The target is a LysR family transcriptional regulator from Chloroflexota.

Target sequence: MPLPPLTIHTNIWLETEDGDVALSRWRMELLENIHREGSISAAAKAMNIQYRLAWQRIHEMEERLGFPLVETTIGGRGGGGACLTPQAHLLLERLTELFAAIDACAQEQGTSHLRKLERALAEQNNP

Starting binder sequence: SEEGLIPFGKQNARAKAALERELRRRFGPDLDVEDDDYSFAIDEAVEAYLERGDTSLIRALLDQ

In silico complex, binder last:
């Protein structure tokens, strides 16, 4: 008996020992939007979240990681700007690689194990 | 084949709209979802769900 078409999905985030979220795909997208937009206000708008939430998550990440991620500037267009620190760029690069490697593994293992399950189900119903 | 995920910005907007619609249905059309603190709570609830699959904040809002 064949299985219906199935796809595997993953969700990945990193927590401190206390169970607090330090990083996630959601938080990486926030940082990427800050880089792309050049301000936290524009990034919050792109994320469709309140500006206050964007700032709170940035401060939480910085506190939980122990280094700055975002630097603000005065006198930029719209009254101020923001950019990512070198540490934030490195973090994004390395976590993107990590999450891609985890996703690739999940797809490969998922395909392999679903084929095995399908064969086992077929043998059970088709002596 | 599976092509990339919808960006969280779009997912936030969709999930927030759905949650706001349900909150108005349960608590009345005059519910001020634009109130700063209420809007913040909605954004946090949507984030927890999309980020981690955590529905507890959504349930807390819906069960007020």
């Amino acid at each position: 008996m064949p299985l219906p078409p199935l796809t595997i999905h993953t969700n990945i985030w990193l927590e401190t020992e206390d169970g607090d979220v330090a990083l996630s795909r959601w938080r990486m997208e926030l940082l990427e939007n800050i880089h792309r937009e050049g301000s936290i206000s524009a990034a919050a708008k792109a994320m469709n979240i309140q500006y206050r939430l964007a700032w709170q998550r940035i401060h939480e990440m910085e506190e939980r990681l122990g280094f700055p991620l975002v630097e603000t500037t005065i006198g930029g267009r719209g009254g101020g700007g923001a950019c990512l620190t070198p540490q934030a760029h490195l973090l994004l690069e390395r976590l993107t690689e990590l999450f891609a490697a985890i996703d690739a593994c999940a797809q490969e293992q998922g395909t392999s194990h679903l084929r095995k399950l399908e064969r086992a189900l077929a043998e059970q119903n088709n002596p | 084949s599976e092509e990339g995920l919808i960006p969280f910005g779009k997912q936030n907007a969709r999930a927030k709209a759905a949650l706001e619609r349900e909150l108005r249905r349960r608590f009345g059309p005059d519910l001020d979802v634009e109130d700063d603190d209420y809007s913040f709570a909605i954004d946090e609830a949507v984030e927890a769900y999309l980020e981690r699959g955590d529905t507890s904040l959504i349930r807390a809002l819906l069960d007020q």

All structures and binding outcomes described here are computed, not measured.

The first variant, S39K in the binder's second helix, is predicted to be deleterious. The serine hydrogen-bonds to target Q50, whereas the lysine only rests against it, and binder D36 loses its backbone bond to Q50 too. A short hydroxyl side chain seems better matched to this amide. The starting design remains the running best.

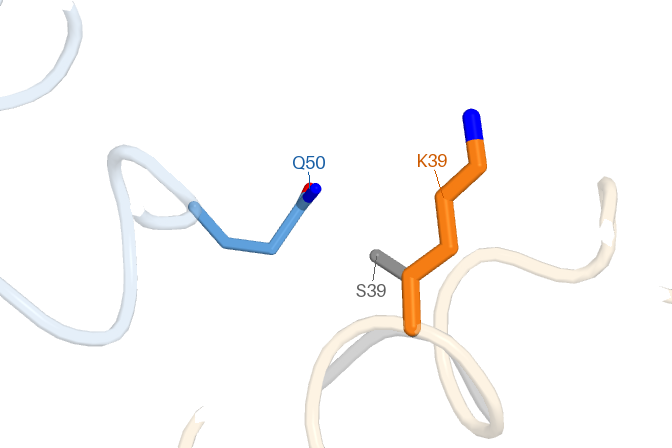
S39K beside target Q50, with the old side chain in gray, the new one in orange and target residues in blue. Only one of the repeated predictions is pictured each time, with dashes for its possible hydrogen bonds; only those that persist from model to model count as bonds in the text.

N12Q, in the first helix, is predicted to be beneficial. The asparagine hydrogen-bonds to target W26 and the backbone of M47. Glutamine keeps the W26 bond and exchanges the other for packing against target M47, N48 and I49, so its extra methylene probably helps it fill the space. This variant becomes the running best.

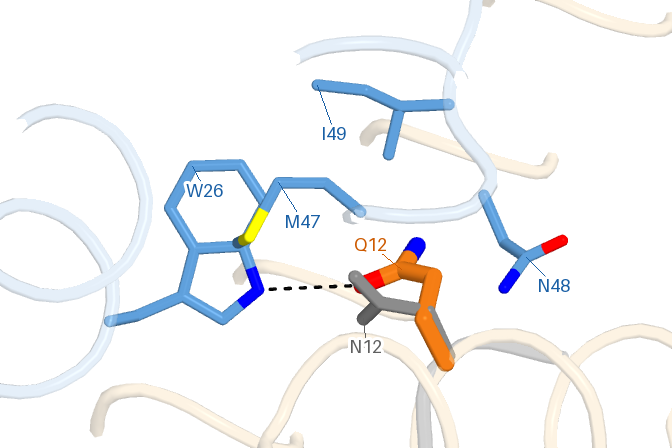
N12Q with target W26, M47, N48 and I49.

The prediction for F8W, also in the first helix, is deleterious. Like phenylalanine, tryptophan lies against target R25, W26 and E29 and keeps a backbone bond to E29. However, binder Q12 comes away from target M47, and binder K16 loses its bond to the target's N48 backbone, suggesting that the larger ring unsettles its neighbors.

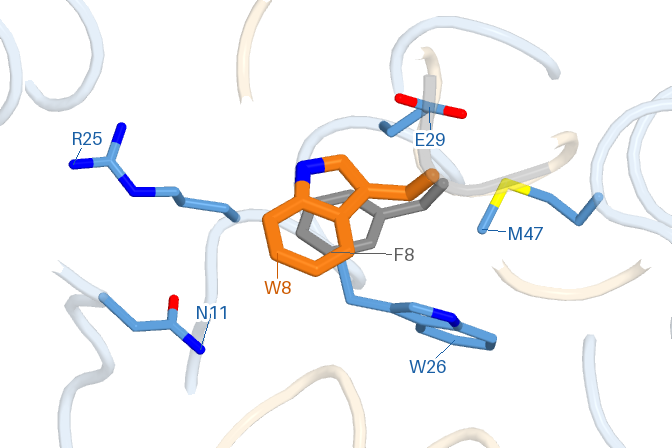
F8W with target N11, R25, W26, E29 and M47.

F8Y is predicted to be strongly deleterious. The ring keeps the same partners, and binder Q12 again loses target M47. Both substitutions hint at little room beyond a phenyl ring, though the contacts do not explain why tyrosine costs so much. F8 stays.

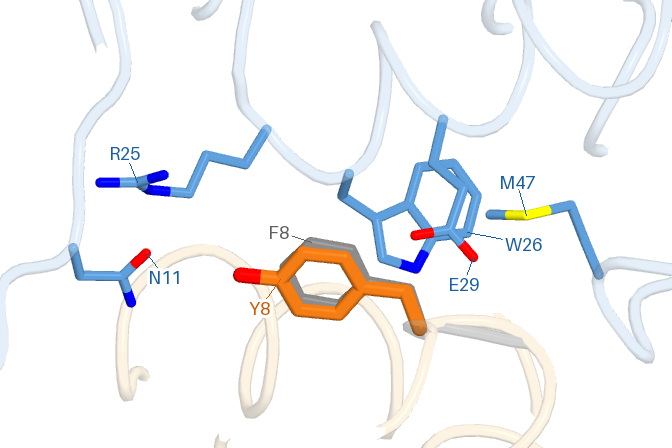
F8Y with target N11, R25, W26, E29 and M47.

Together, I6S and E47Q are predicted to be beneficial. In the binder's opening loop, I6 has no stable contact, but serine hydrogen-bonds to target E29, N33 and the A46 backbone. Binder L5 and P7 settle against target A46 and E29, respectively, and binder K16 gains a bond to the side chain of target N48. Meanwhile, binder G9 loses its backbone bonds and Q12 its bond to target W26.

In the second helix, Q47 gives up the glutamate's salt bridges to target R27 and R57, but still lies against W26 and R57 and hydrogen-bonds to the latter. The new loop contacts are a plausible source of the gain, although neither mutation is tested alone. Both enter the running best.

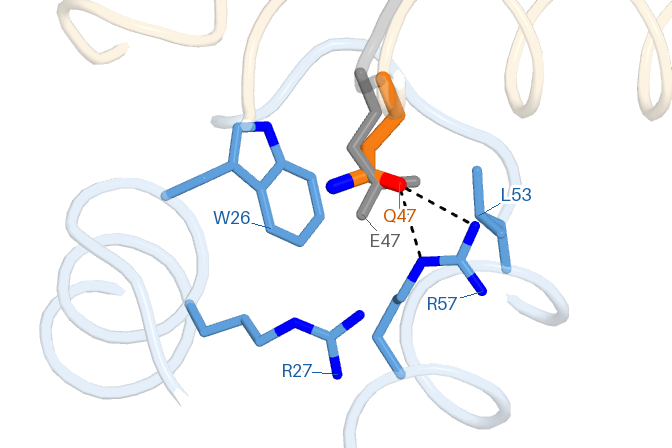
E47Q with target W26, R27, L53 and R57.

D36E with D37N, in the second helix, is predicted to be neutral. Position 36 loses its backbone bond to target Q50, and position 37 its salt bridge to target R52, leaving only glancing contacts. These interactions appear dispensable, but with nothing gained the running best is unchanged.

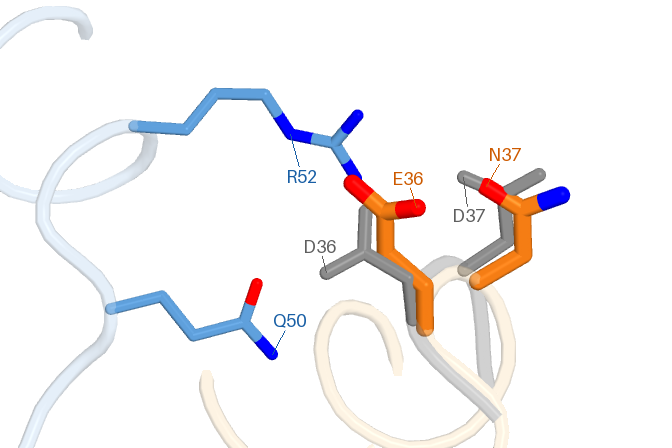
D36E and D37N with target Q50 and R52.

Combining G4R and G9N is predicted to be highly deleterious. In the opening loop, G4 grazes target A46, while arginine finds no lasting partner. In the first helix, N9 turns the glycine's faint contacts into bonds to target N33 and the A46 backbone, plus packing on M47. Despite this and some gains elsewhere, binder L5 leaves target A46 and binder S6 leaves target E29. Either mutation could be disturbing the loop, and both glycines are retained.

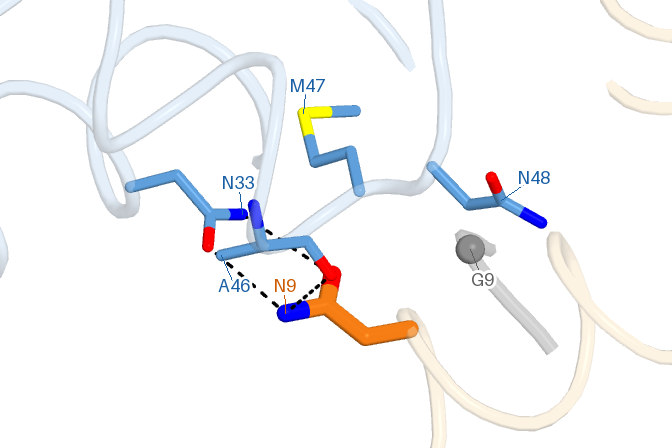
G9N with target N33, A46, M47 and N48.

For E44Q, in the second helix, the prediction is neutral. The salt bridge to target R57 disappears, and the glutamine only brushes target L53, Q56 and R57. This charge pair seems to contribute little, perhaps because water competes for it. The running best keeps E44.

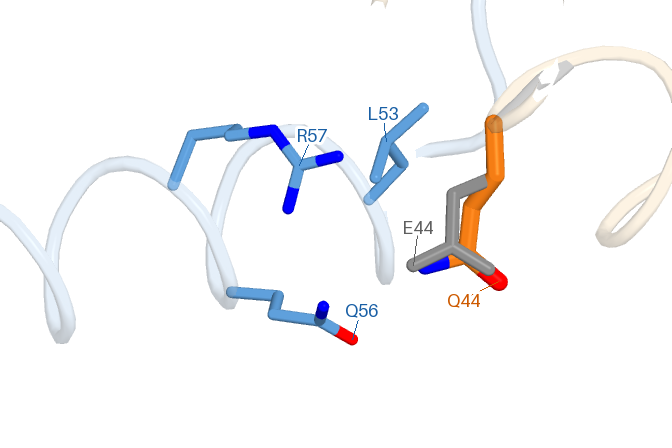
E44Q with target L53, Q56 and R57.

The neighboring mutation D43A is predicted to be deleterious. Aspartate sits against target I49 and hydrogen-bonds to the Q50 backbone, and alanine does neither. Binder S39 gains a backbone bond to Q50, but K16, D36 and F40 all lose contacts with the target's N48–Q50 loop. D43, which stays, probably helps seat the binder on that loop.

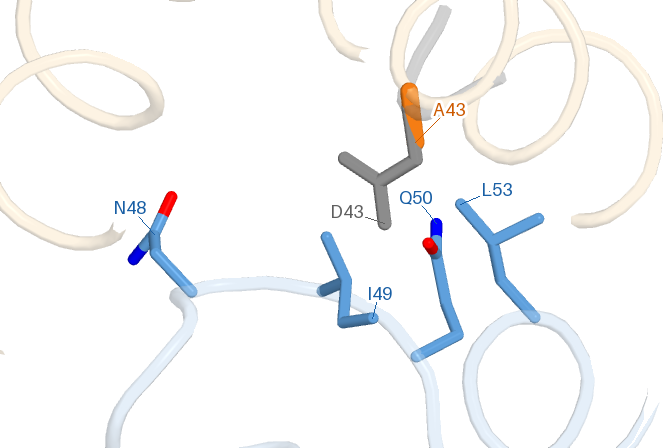
D43A with target N48, I49, Q50 and L53.

Q47I is predicted to be markedly deleterious. Isoleucine packs against target W26 and L53 but abandons R57. Although binder Q12 regains its bond to W26, the binder's opening loop loosens at L5 and S6. Glutamate and glutamine both reach R57 with a polar tip, which a branched hydrocarbon cannot supply, and that may be why Q47 is preferred.

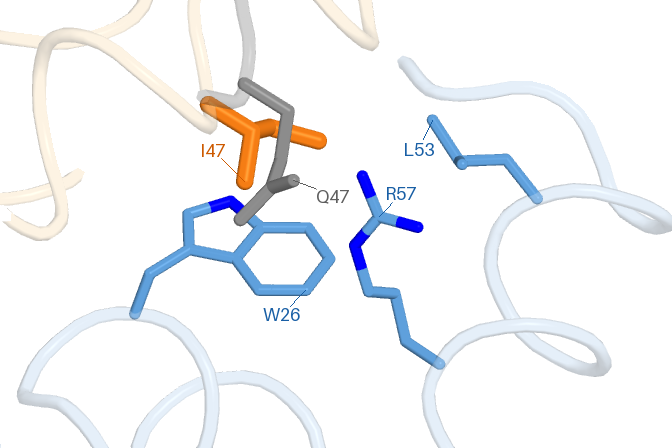
Q47I with target W26, L53 and R57.

D36Y comes out as neutral in the prediction. It preserves the backbone bond to target Q50, adds one to target R52 and packs against both. The extra contact brings no evident advantage, consistent with a permissive position, and D36 is retained.

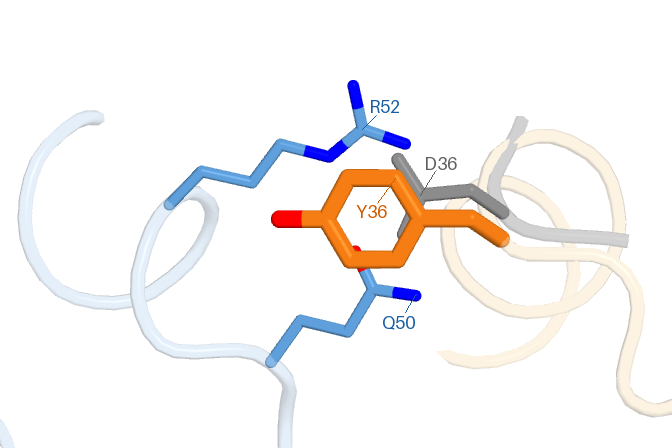
D36Y with target Q50 and R52.

The pair Q12Y and D37Y is predicted to be strongly deleterious. Y12 touches target N48 and I49 as glutamine does, while Y37 loses the salt bridge to target R52 and finds no replacement. Binder K16, D36 and E44 also lose polar contacts, against small gains at S39 and Q47. Since losing the D37 bridge is tolerated in the D36E/D37N variant, ring bulk is a likelier cause, though it cannot be assigned to either position. Neither mutation is kept.

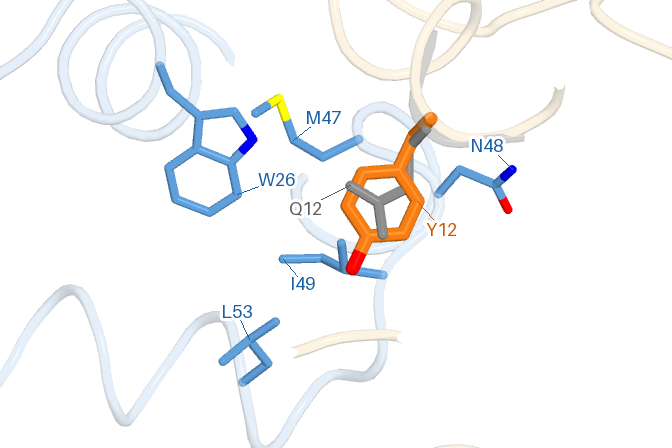
Q12Y with target W26, M47, N48, I49 and L53.

E51Q, at the end of the second helix, is also predicted to be highly deleterious. The glutamate forms a salt bridge with target R27, hydrogen-bonds to S24, binds N11 through its backbone, and packs against V21, S24, W26 and R27. Glutamine keeps much of this, but reduces the bridge to a hydrogen bond and stops packing on W26 and R27. The side chains are so alike in shape that the charge is probably what matters, and E51 stays.

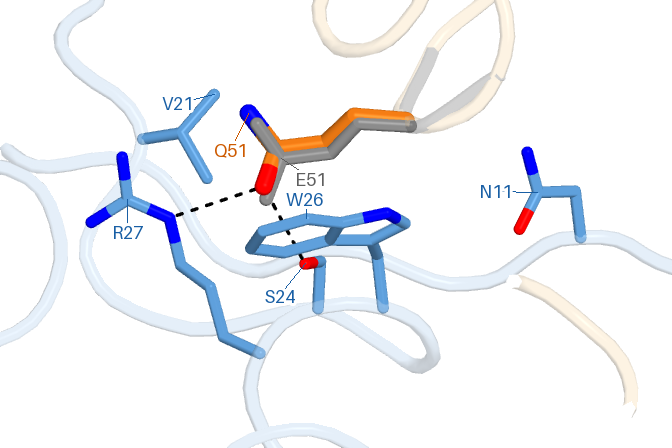
E51Q with target N11, V21, S24, W26 and R27.

F40L, in the second helix, is predicted to be neutral. Leucine covers target Q50, R52 and L53 just as phenylalanine does, so aromaticity appears unnecessary here.

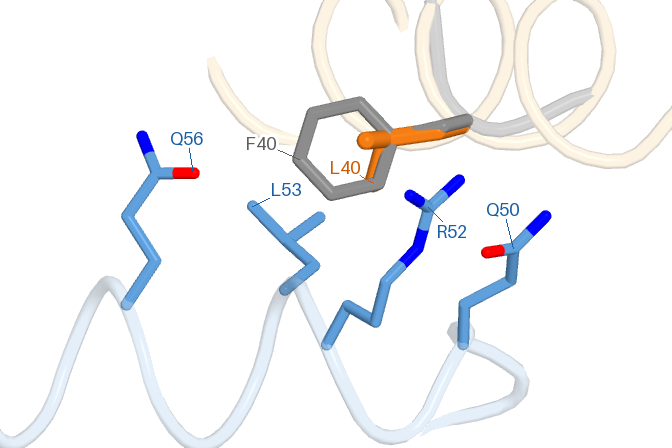
F40L with target Q50, R52, L53 and Q56.

F40Y is likewise predicted to be neutral. The ring meets the same target residues, and its hydroxyl adds no hydrogen bond. This patch seems to accept various large, mostly nonpolar side chains. The running best keeps F40.

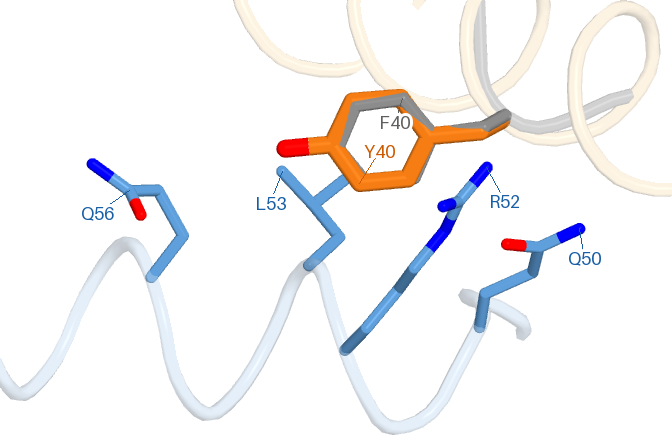
F40Y with target Q50, R52, L53 and Q56.

F40I together with E51Y is predicted to be severely deleterious. The binder can no longer be placed on the target with confidence, so its new contacts are unknown. Losing the charge at position 51 is the natural suspect, given E51Q, but isoleucine at 40 is never tested alone and may contribute. Neither is carried forward.

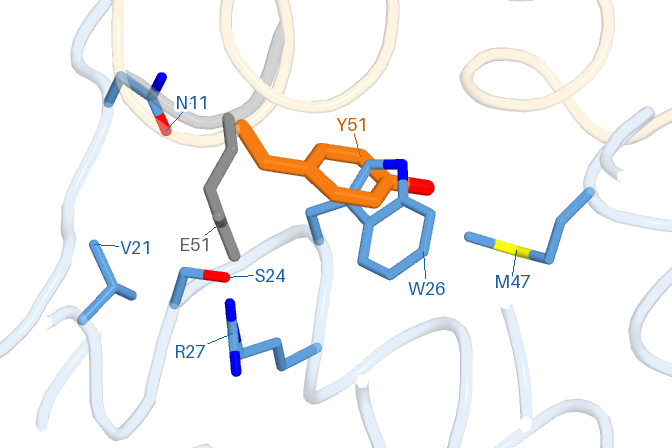
E51Y, laid onto the earlier design's pose, with target N11, V21, S24, W26, R27 and M47.

The best design overall carries I6S, N12Q and E47Q. It is predicted to bind far better than the start, with a confidently modelled interface.

Final binder sequence: SEEGLSPFGKQQARAKAALERELRRRFGPDLDVEDDDYSFAIDEAVQAYLERGDTSLIRALLDQ

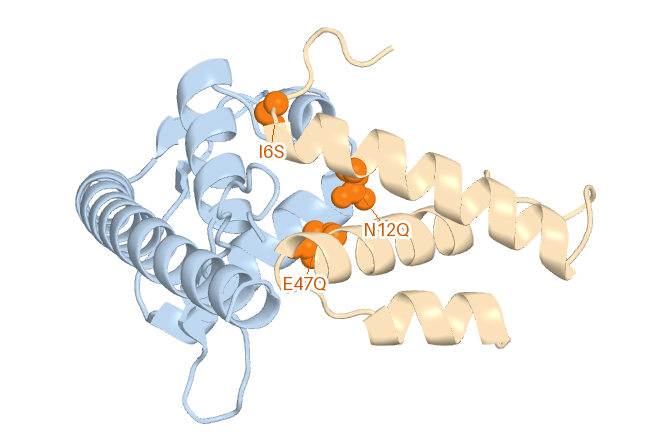
The final complex, with the target in pale blue, the binder in pale orange and the side chains that differ from the start as orange spheres.

For this target, the predictions favor a binder with phenylalanine at position 8, against target R25, W26 and E29, and glutamine at 12, beside target N48 and I49. Along the second helix, they favor serine at 39 and aspartate at 43 to hydrogen-bond with target Q50, a long polar side chain at 47 to reach target R57, and above all glutamate at 51 to pair with target R27. A small polar residue at 6, facing target E29, N33 and A46, also looks useful, though its benefit is seen only alongside E47Q.

Binder position 40 accepts phenylalanine, leucine or tyrosine, and the charges at 36, 37 and 44 appear optional. The changes to avoid are a larger ring at 8, lysine at 39, alanine at 43, isoleucine at 47 and loss of the charge at 51, along with the combinations G4R/G9N and Q12Y/D37Y.